# Reshaping a nanobody against a CoA-binding domain-containing protein

The nanobody covers a patch of loops and adjoining helices on a bacterial CoA-binding domain-containing protein. Here, nonpolar side chains lie beside exposed backbone, offering both packing surfaces and hydrogen-bond partners.

Target sequence: MDVTDDAGIDELLRRTRRIAVVGASDDPSRPSHGVMRRLLQAGYELVPVNPRVGEVLGTPAVASLAELDAPVDLVDVFRRVEHTPQVAREAAAIGAPALWLQTGLRSSEARTVAEQAGMDYVEDRCLAVEVAVRGITVG

Starting nanobody: QLQLVESGGGLVQAGGSMRLSCAASGTIIYYQLGWHRQAPGKQRELVAKIRARFPDYDDSVKGRFTISRDNTKNTVYLQMNSLKVEDTAVYYCAAKRGARDSPEYWGQGTQVTVSS

Predicted complex (target, then binder):
Amino acid sequence: MDVTDDAGIDELLRRTRRIAVVGASDDPSRPSHGVMRRLLQAGYELVPVNPRVGEVLGTPAVASLAELDAPVDLVDVFRRVEHTPQVAREAAAIGAPALWLQTGLRSSEARTVAEQAGMDYVEDRCLAVEVAVRGITVG
Amino acid sequence: QLQLVESGGGLVQAGGSMRLSCAASGTIIYYQLGWHRQAPGKQRELVAKIRARFPDYDDSVKGRFTISRDNTKNTVYLQMNSLKVEDTAVYYCAAKRGARDSPEYWGQGTQVTVSS
Repeated sequence: MDVTDDAGIDELLRRTRRIAVVGASDDPSRPSHGVMRRLLQAGYELVPVNPRVGEVLGTPAVASLAELDAPVDLVDVFRRVEHTPQVAREAAAIGAPALWLQTGLRSSEARTVAEQAGMDYVEDRCLAVEVAVRGITVG
Repeated sequence: QLQLVESGGGLVQAGGSMRLSCAASGTIIYYQLGWHRQAPGKQRELVAKIRARFPDYDDSVKGRFTISRDNTKNTVYLQMNSLKVEDTAVYYCAAKRGARDSPEYWGQGTQVTVSS
């Protein structure tokens, strides 16, 4: 389901607990690093997904979504837009209920994949900003 | 439209084993699959579910039941071991997509009877 209104985003963020962050970086200057730090502070459980890093902010990374050892509630994407349809397919294959494309990422193909899989879909928004402006803490 | 058909139910002695199968009319890759059961006089309850490769079980069946799926055969299974009389119920296969709160599709059910 395409989730674009404030109530839909609020409900999604409050029910979410475990987030896979695709394109996570251990470089503090990268946007994914700052977003992860803020999500951890809000109480979310994170799994960094990036084949080139061992851990991010003290959390061990996995090389791909296929390597997750437990389900996630949301896949948060920091990848170049041309890669987002494949990330959507990978998120669908692991049964993730939501796909979130970060600021600047819009993809009609990723949206179609997510909708066909019955996923909640958000694009071109910063997850950490939406959590912060709504005052959400979990757990 | 996904159709689900259960098979494998029947009569079994307490302590015995039984395997249920649920055949789907189409691809199940995007679905969370589950088994529910309804005993006489009780409400239908979730027994086991599987999201991709990640199973989850009701406490009453943990360690005795195993849910699995074969996406190439569009089939989901429930292996039931160490069966108890209280496991007697009609067992239903169910499917839902990702973010849905409740199953979208149900099978017609298969009876499992455990005798002492």

Every structure, gain and loss described here is a computational estimate, not a measurement. Numbering is sequential along each chain, with no antibody scheme.

Initially, the binder's Tyr30 in CDR1 rests on target Ala92 and Ala117. CDR2 residues 51–54 meet the target around Ala66–Val72 and Ile94–Gly95, while the CDR3 backbone hydrogen-bonds to target Ala117 and Gly118. All replacements are made in the binder, and each trial is compared with the parent, the best design so far.

## 1. What do Y30N and A99T do?

Predicted affinity is far lower. The variant cannot be placed reliably, so its contacts are unknown. Asparagine lacks the ring that covers target Ala92 and Ala117, while threonine adds branching where the binder's backbone bonds to target Gly118. Either could contribute.

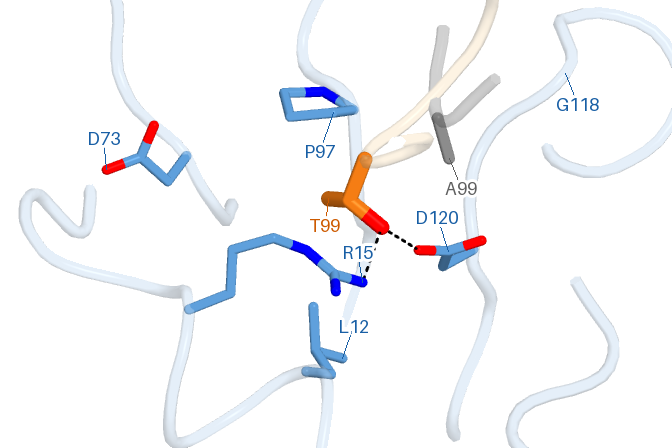
A99T is shown near target Arg15 and Gly118, with the old side chain gray, the new one orange and target residues blue. In every panel, a dashed line is a polar contact in that particular model; the text goes by what most predictions agree on, which may be fewer bonds.

## 2. How does Y30N fare with R53K?

It scores far below the parent, with no dependable binding geometry. The binder's Arg53 hydrogen-bonds to the backbone of target Ala66 and Leu68, which lysine's single amino group may struggle to bridge. Y30N appears in both trials, but neither isolates it.

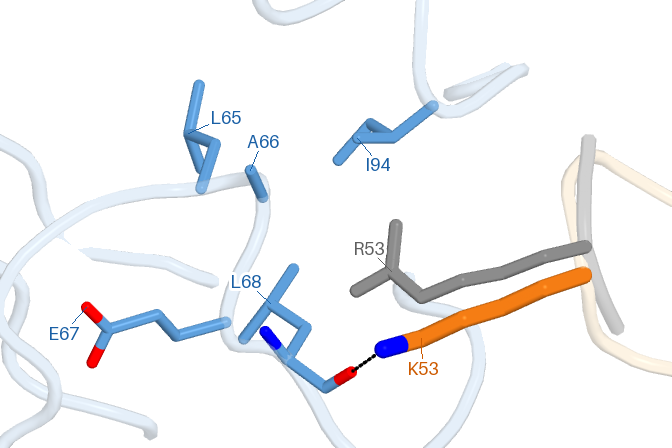
R53K is shown beside target Ala66 and Leu68.

## 3. What follows from R51K, R53Q and F54M?

This combination is computed to be strongly unfavorable. In the parent, both arginines bond to target backbone, and Phe54 lies against target Leu68–Pro71. The variant's placement is uncertain, but losing two guanidinium groups and a ring plausibly loosens CDR2.

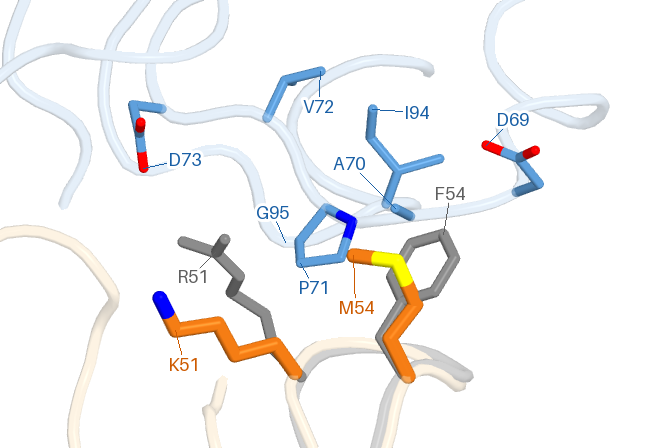
R51K and F54M are overlaid on the parent's pose near target Asp69–Asp73.

## 4. What happens with Y30R, A99T and R100I?

Predicted affinity is higher, and all three replacements carry forward. The binder shifts: instead of tyrosine's contacts with target Ala92 and Ala117, Arg30 lies against target Pro97 and Gly118, bonds to the latter's backbone and forms a salt bridge with target Asp120.

The binder's Thr99 only grazes target Arg15, giving up alanine's backbone bond, and position 100 makes no lasting contact before or after. Elsewhere, binder Thr27 and Ile29 gain packing, while Arg51 and Ala52 lose some. The new charge pair is a plausible contributor, though its effect is not isolated.

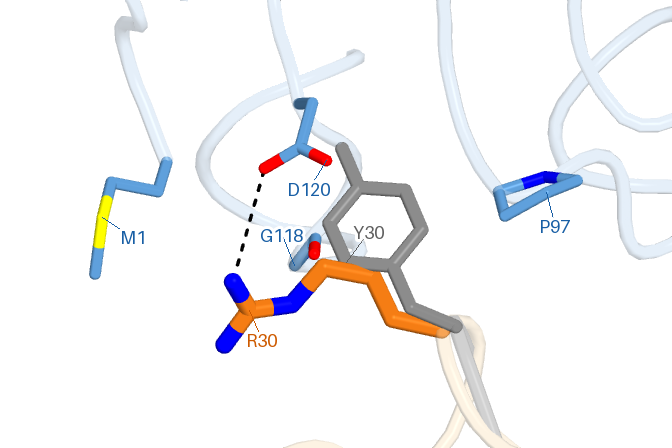
Y30R is shown near target Gly118 and Asp120, with the old binder overlaid on the new pose.

## 5. How do A52Y and R97E compare with the parent?

They score far below it, leaving no trustworthy pose. The binder's Arg97 sits near the similarly charged target Arg15, so glutamate looks chemically suitable. However, tyrosine may crowd the spot where binder Ala52 touches target Gly95. The two effects cannot be separated.

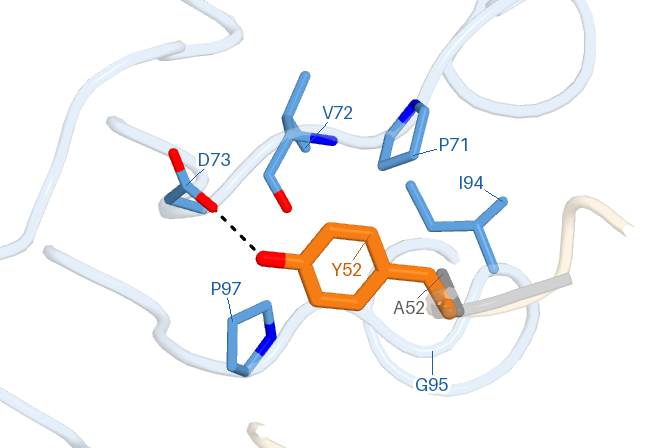
A52Y is shown among target Pro71, Val72 and Gly95.

## 6. What is the effect of A52Q and D101G?

The pair is computed to be favorable and joins the parent. The binder's Gln52 keeps alanine's contact with target Gly95, reaches target Pro71 and hydrogen-bonds to the backbone of target Val72. A flexible amide seems well suited to this exposed backbone. Binder position 101 has no persistent contact in either form, although glycine could act indirectly.

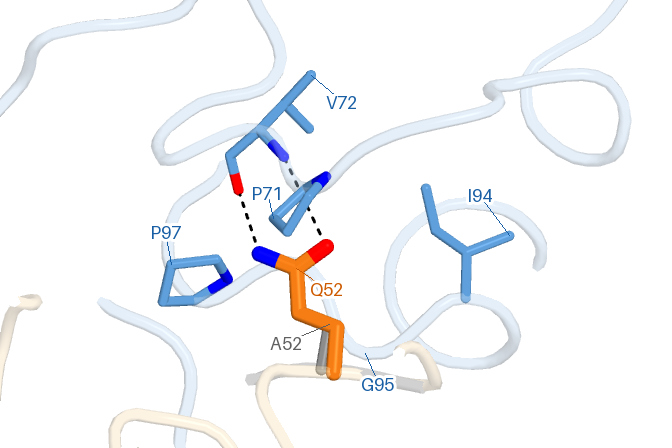
A52Q is shown with target Pro71, Val72 and Gly95.

## 7. What comes of R30L, R51T and F54I?

Predicted affinity is much lower, and no reliable complex emerges. Neutral side chains cannot preserve the salt bridges from binder Arg30 to target Asp120 and from binder Arg51 to target Asp73. Isoleucine also removes the flat ring lying against target Asp69–Pro71.

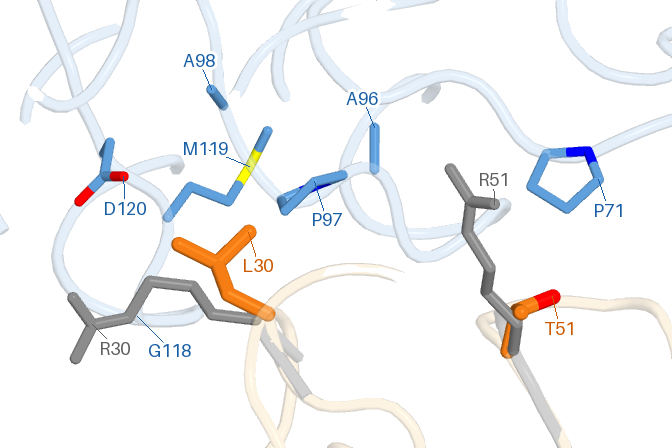
R30L and R51T are overlaid on the parent's pose near target Pro71 and Asp120.

## 8. Where do Q52A and R53K leave the design?

It scores far below the parent, without a convincing pose. Alanine cannot make glutamine's bond to target Val72, and lysine may not reproduce arginine's backbone bonds or its packing against target Ile94. Earlier parents tolerate Ala52, which casts suspicion on R53K without proving it responsible.

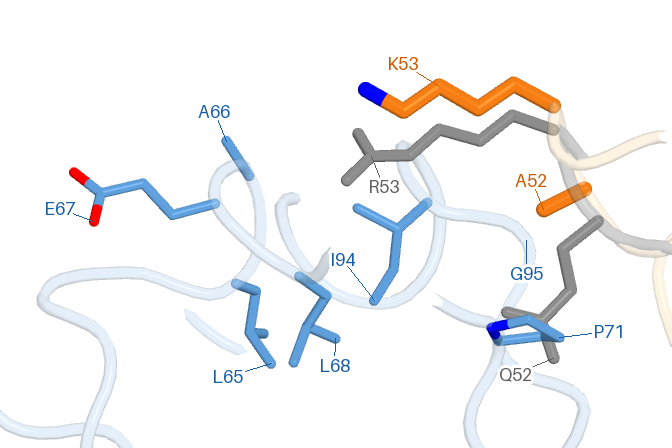
Q52A and R53K are shown near target Ala66, Leu68 and Pro71.

## 9. What do K96E and R97Y change?

The variant scores above the parent and takes its place. The binder's Arg97 pairs with target Asp120 but also lies near the positive target Arg15. Tyr97 gives up that salt bridge and instead packs against and hydrogen-bonds to target Arg15, plausibly relieving repulsion.

Binder position 96 has no stable contact either way, though its charge reversal may matter. The gain comes despite lost packing between binder Thr27 and target Ala117, and between binder Arg30 and target Pro97.

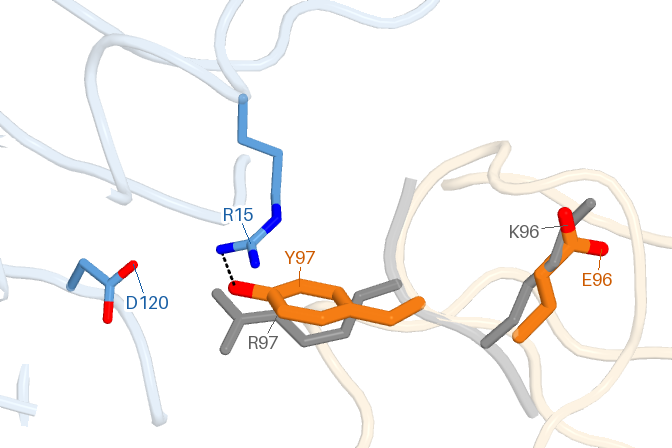
R97Y and K96E are shown with target Arg15 and Asp120.

## 10. How do R30I and R53F fare?

They are computed to be highly unfavorable, and the binder's position is unresolved. The parent's arginines bond to the backbone of target Gly118, Ala66 and Leu68, and one pairs with target Asp120. Hydrocarbon side chains can supply none of these polar interactions.

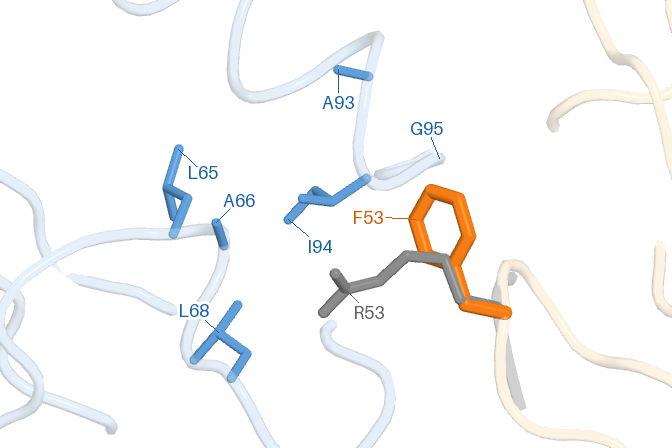
R53F is overlaid on the parent's pose beside target Ala66, Leu68 and Ile94.

## 11. What happens with T27W and F54I?

Predicted affinity is far lower, with no credible placement. Tryptophan may be too bulky where binder Thr27 meets target Gly118, and branched isoleucine may cover target Asp69–Pro71 less well than phenylalanine does.

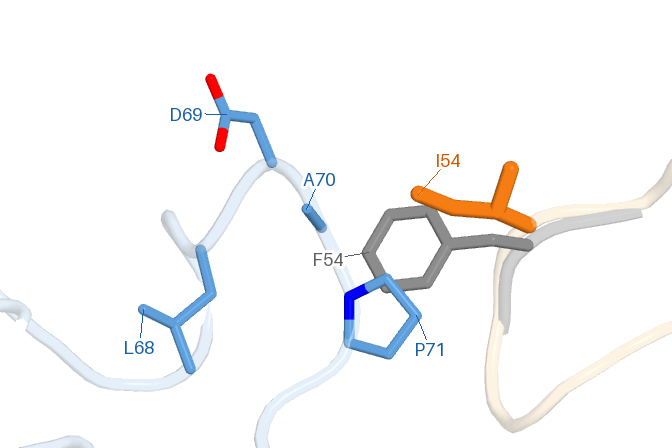
F54I is overlaid on the parent's pose along target Leu68–Pro71.

## 12. What results from I29V and F54Y?

The variant scores far below the parent, although both replacements are conservative. The binder's Ile29 spans target Gly95, Ala96 and Ala117–Met119, whereas the shorter valine touches only target Pro97 and Gly118. Binder Thr27 and Arg30 also lose their contacts with target Gly118.

The binder's Tyr54 keeps the ring's packing and adds a hydrogen bond to the backbone of target Leu68. The contacts therefore suggest that the loss arises in CDR1, without clearing F54Y.

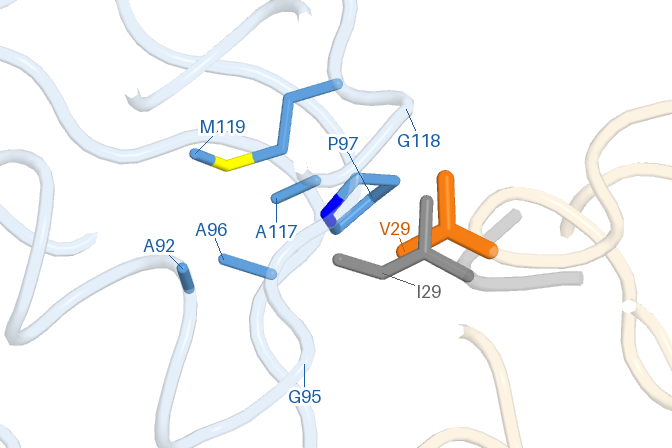
I29V is shown among target Gly95–Pro97 and Ala117–Met119.

## 13. What do F54L and Y97P do?

The pair is computed to be strongly unfavorable, and its contacts cannot be assigned. Leucine removes the aromatic face beside target Pro71. Proline cannot make tyrosine's side-chain bond to target Arg15 and may distort CDR3.

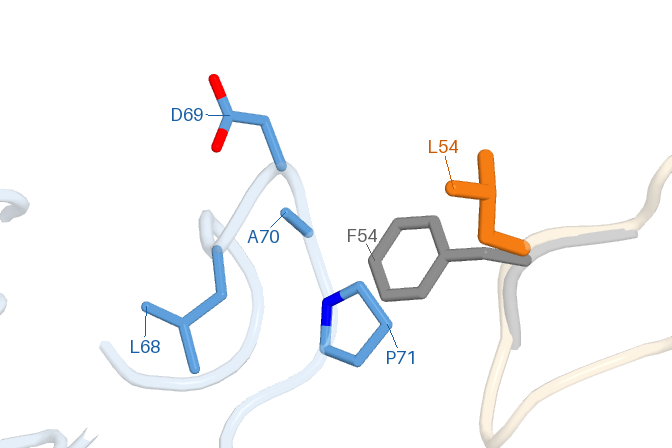
F54L is overlaid on the parent's pose beside target Leu68–Pro71.

## 14. How does the design respond to I29K and Q52F?

Its predicted affinity is much lower, with no well-defined pose. Lysine brings a charge to the largely nonpolar patch beneath binder Ile29. Phenylalanine adds bulk at binder position 52 and removes the amide that bonds to target Val72.

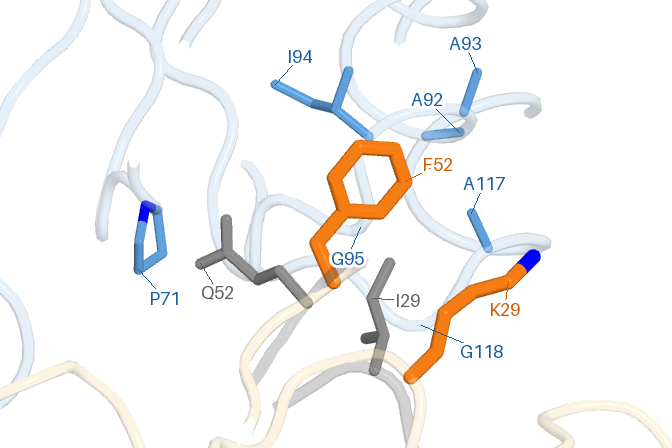
I29K and Q52F are shown near target Pro71, Gly95 and Ala117.

## 15. What follows from Q52A, F54Y and D56E?

This variant scores far below the parent and cannot be positioned with confidence. Alanine removes the side-chain bond to target Val72, a plausible cost. Tyr54 can retain packing, as trial 12 shows, and binder Asp56 has no regular target contact, so the contacts say little about their roles.

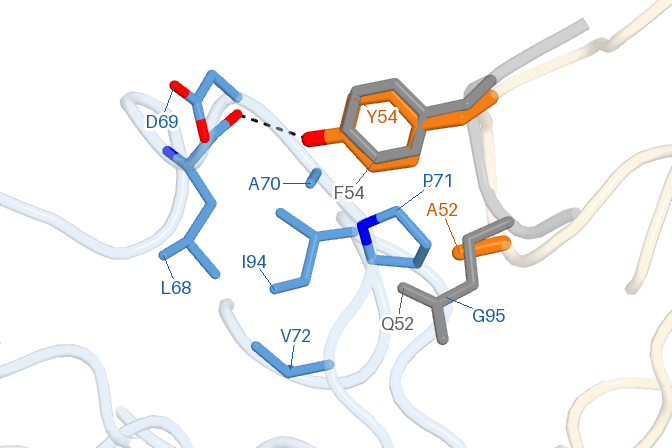
F54Y and Q52A are shown along target Leu68–Val72.

## 16. What is the effect of I29A, Q52A and R53K?

Together they are computed to be very unfavorable, yielding no dependable arrangement. The alanines shorten two side chains that touch target Gly95, while lysine alters the group bonding to target Ala66 and Leu68. CDR1 and CDR2 may both lose support.

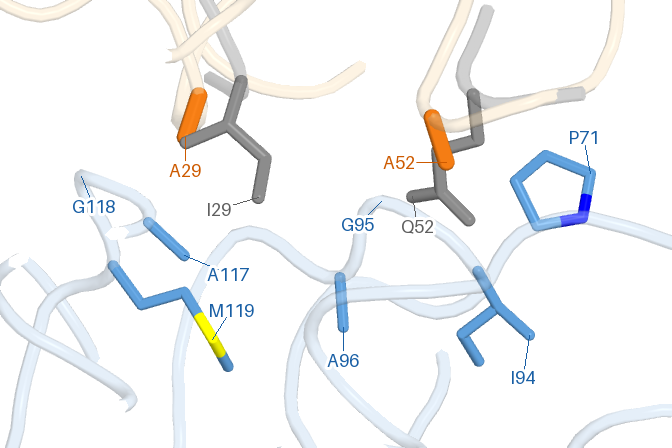
I29A and Q52A are shown near target Pro71, Gly95 and Gly118.

## What does this target want from a binder?

The best design comes from trial 9 and carries Y30R, A52Q, K96E, R97Y, A99T, R100I and D101G. Its predicted affinity is far higher than the starting nanobody's, with moderate confidence in the modelled interface.

Final nanobody: QLQLVESGGGLVQAGGSMRLSCAASGTIIRYQLGWHRQAPGKQRELVAKIRQRFPDYDDSVKGRFTISRDNTKNTVYLQMNSLKVEDTAVYYCAAEYGTIGSPEYWGQGTQVTVSS

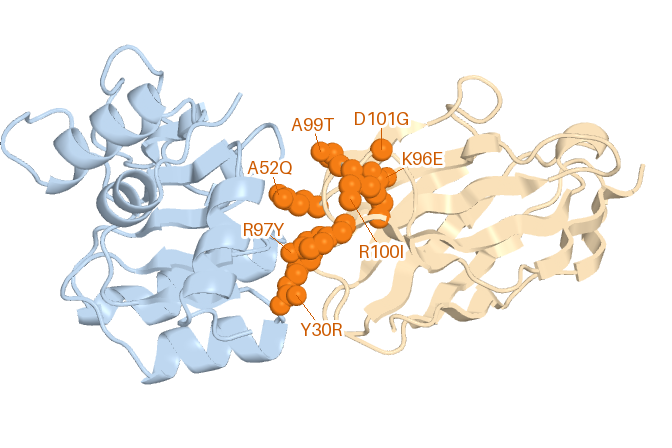
The final complex shows the target in pale blue and the binder in pale orange, with side chains that differ from the start as orange spheres.

In CDR1, the predictions favor compact Thr27 beside target Gly118, nonpolar Ile29 spanning the target's Gly95 and Gly118 loops, and positive Arg30 pairing with target Asp120. In CDR3, they favor neutral, aromatic Tyr97 against target Arg15.

In CDR2, they favor long polar side chains followed by a ring: Arg51 for target Asp73, Gln52 for the backbone of target Val72, Arg53 for the backbone of target Ala66 and Leu68, and Phe54 over target Asp69–Pro71.

The predictions disfavor variants that replace these arginines, shrink or charge binder position 29, put a ring at 27 or 52, return 52 to alanine, replace Phe54, or put glutamate or proline at 97. Because every trial combines replacements, these preferences for individual positions remain inferences.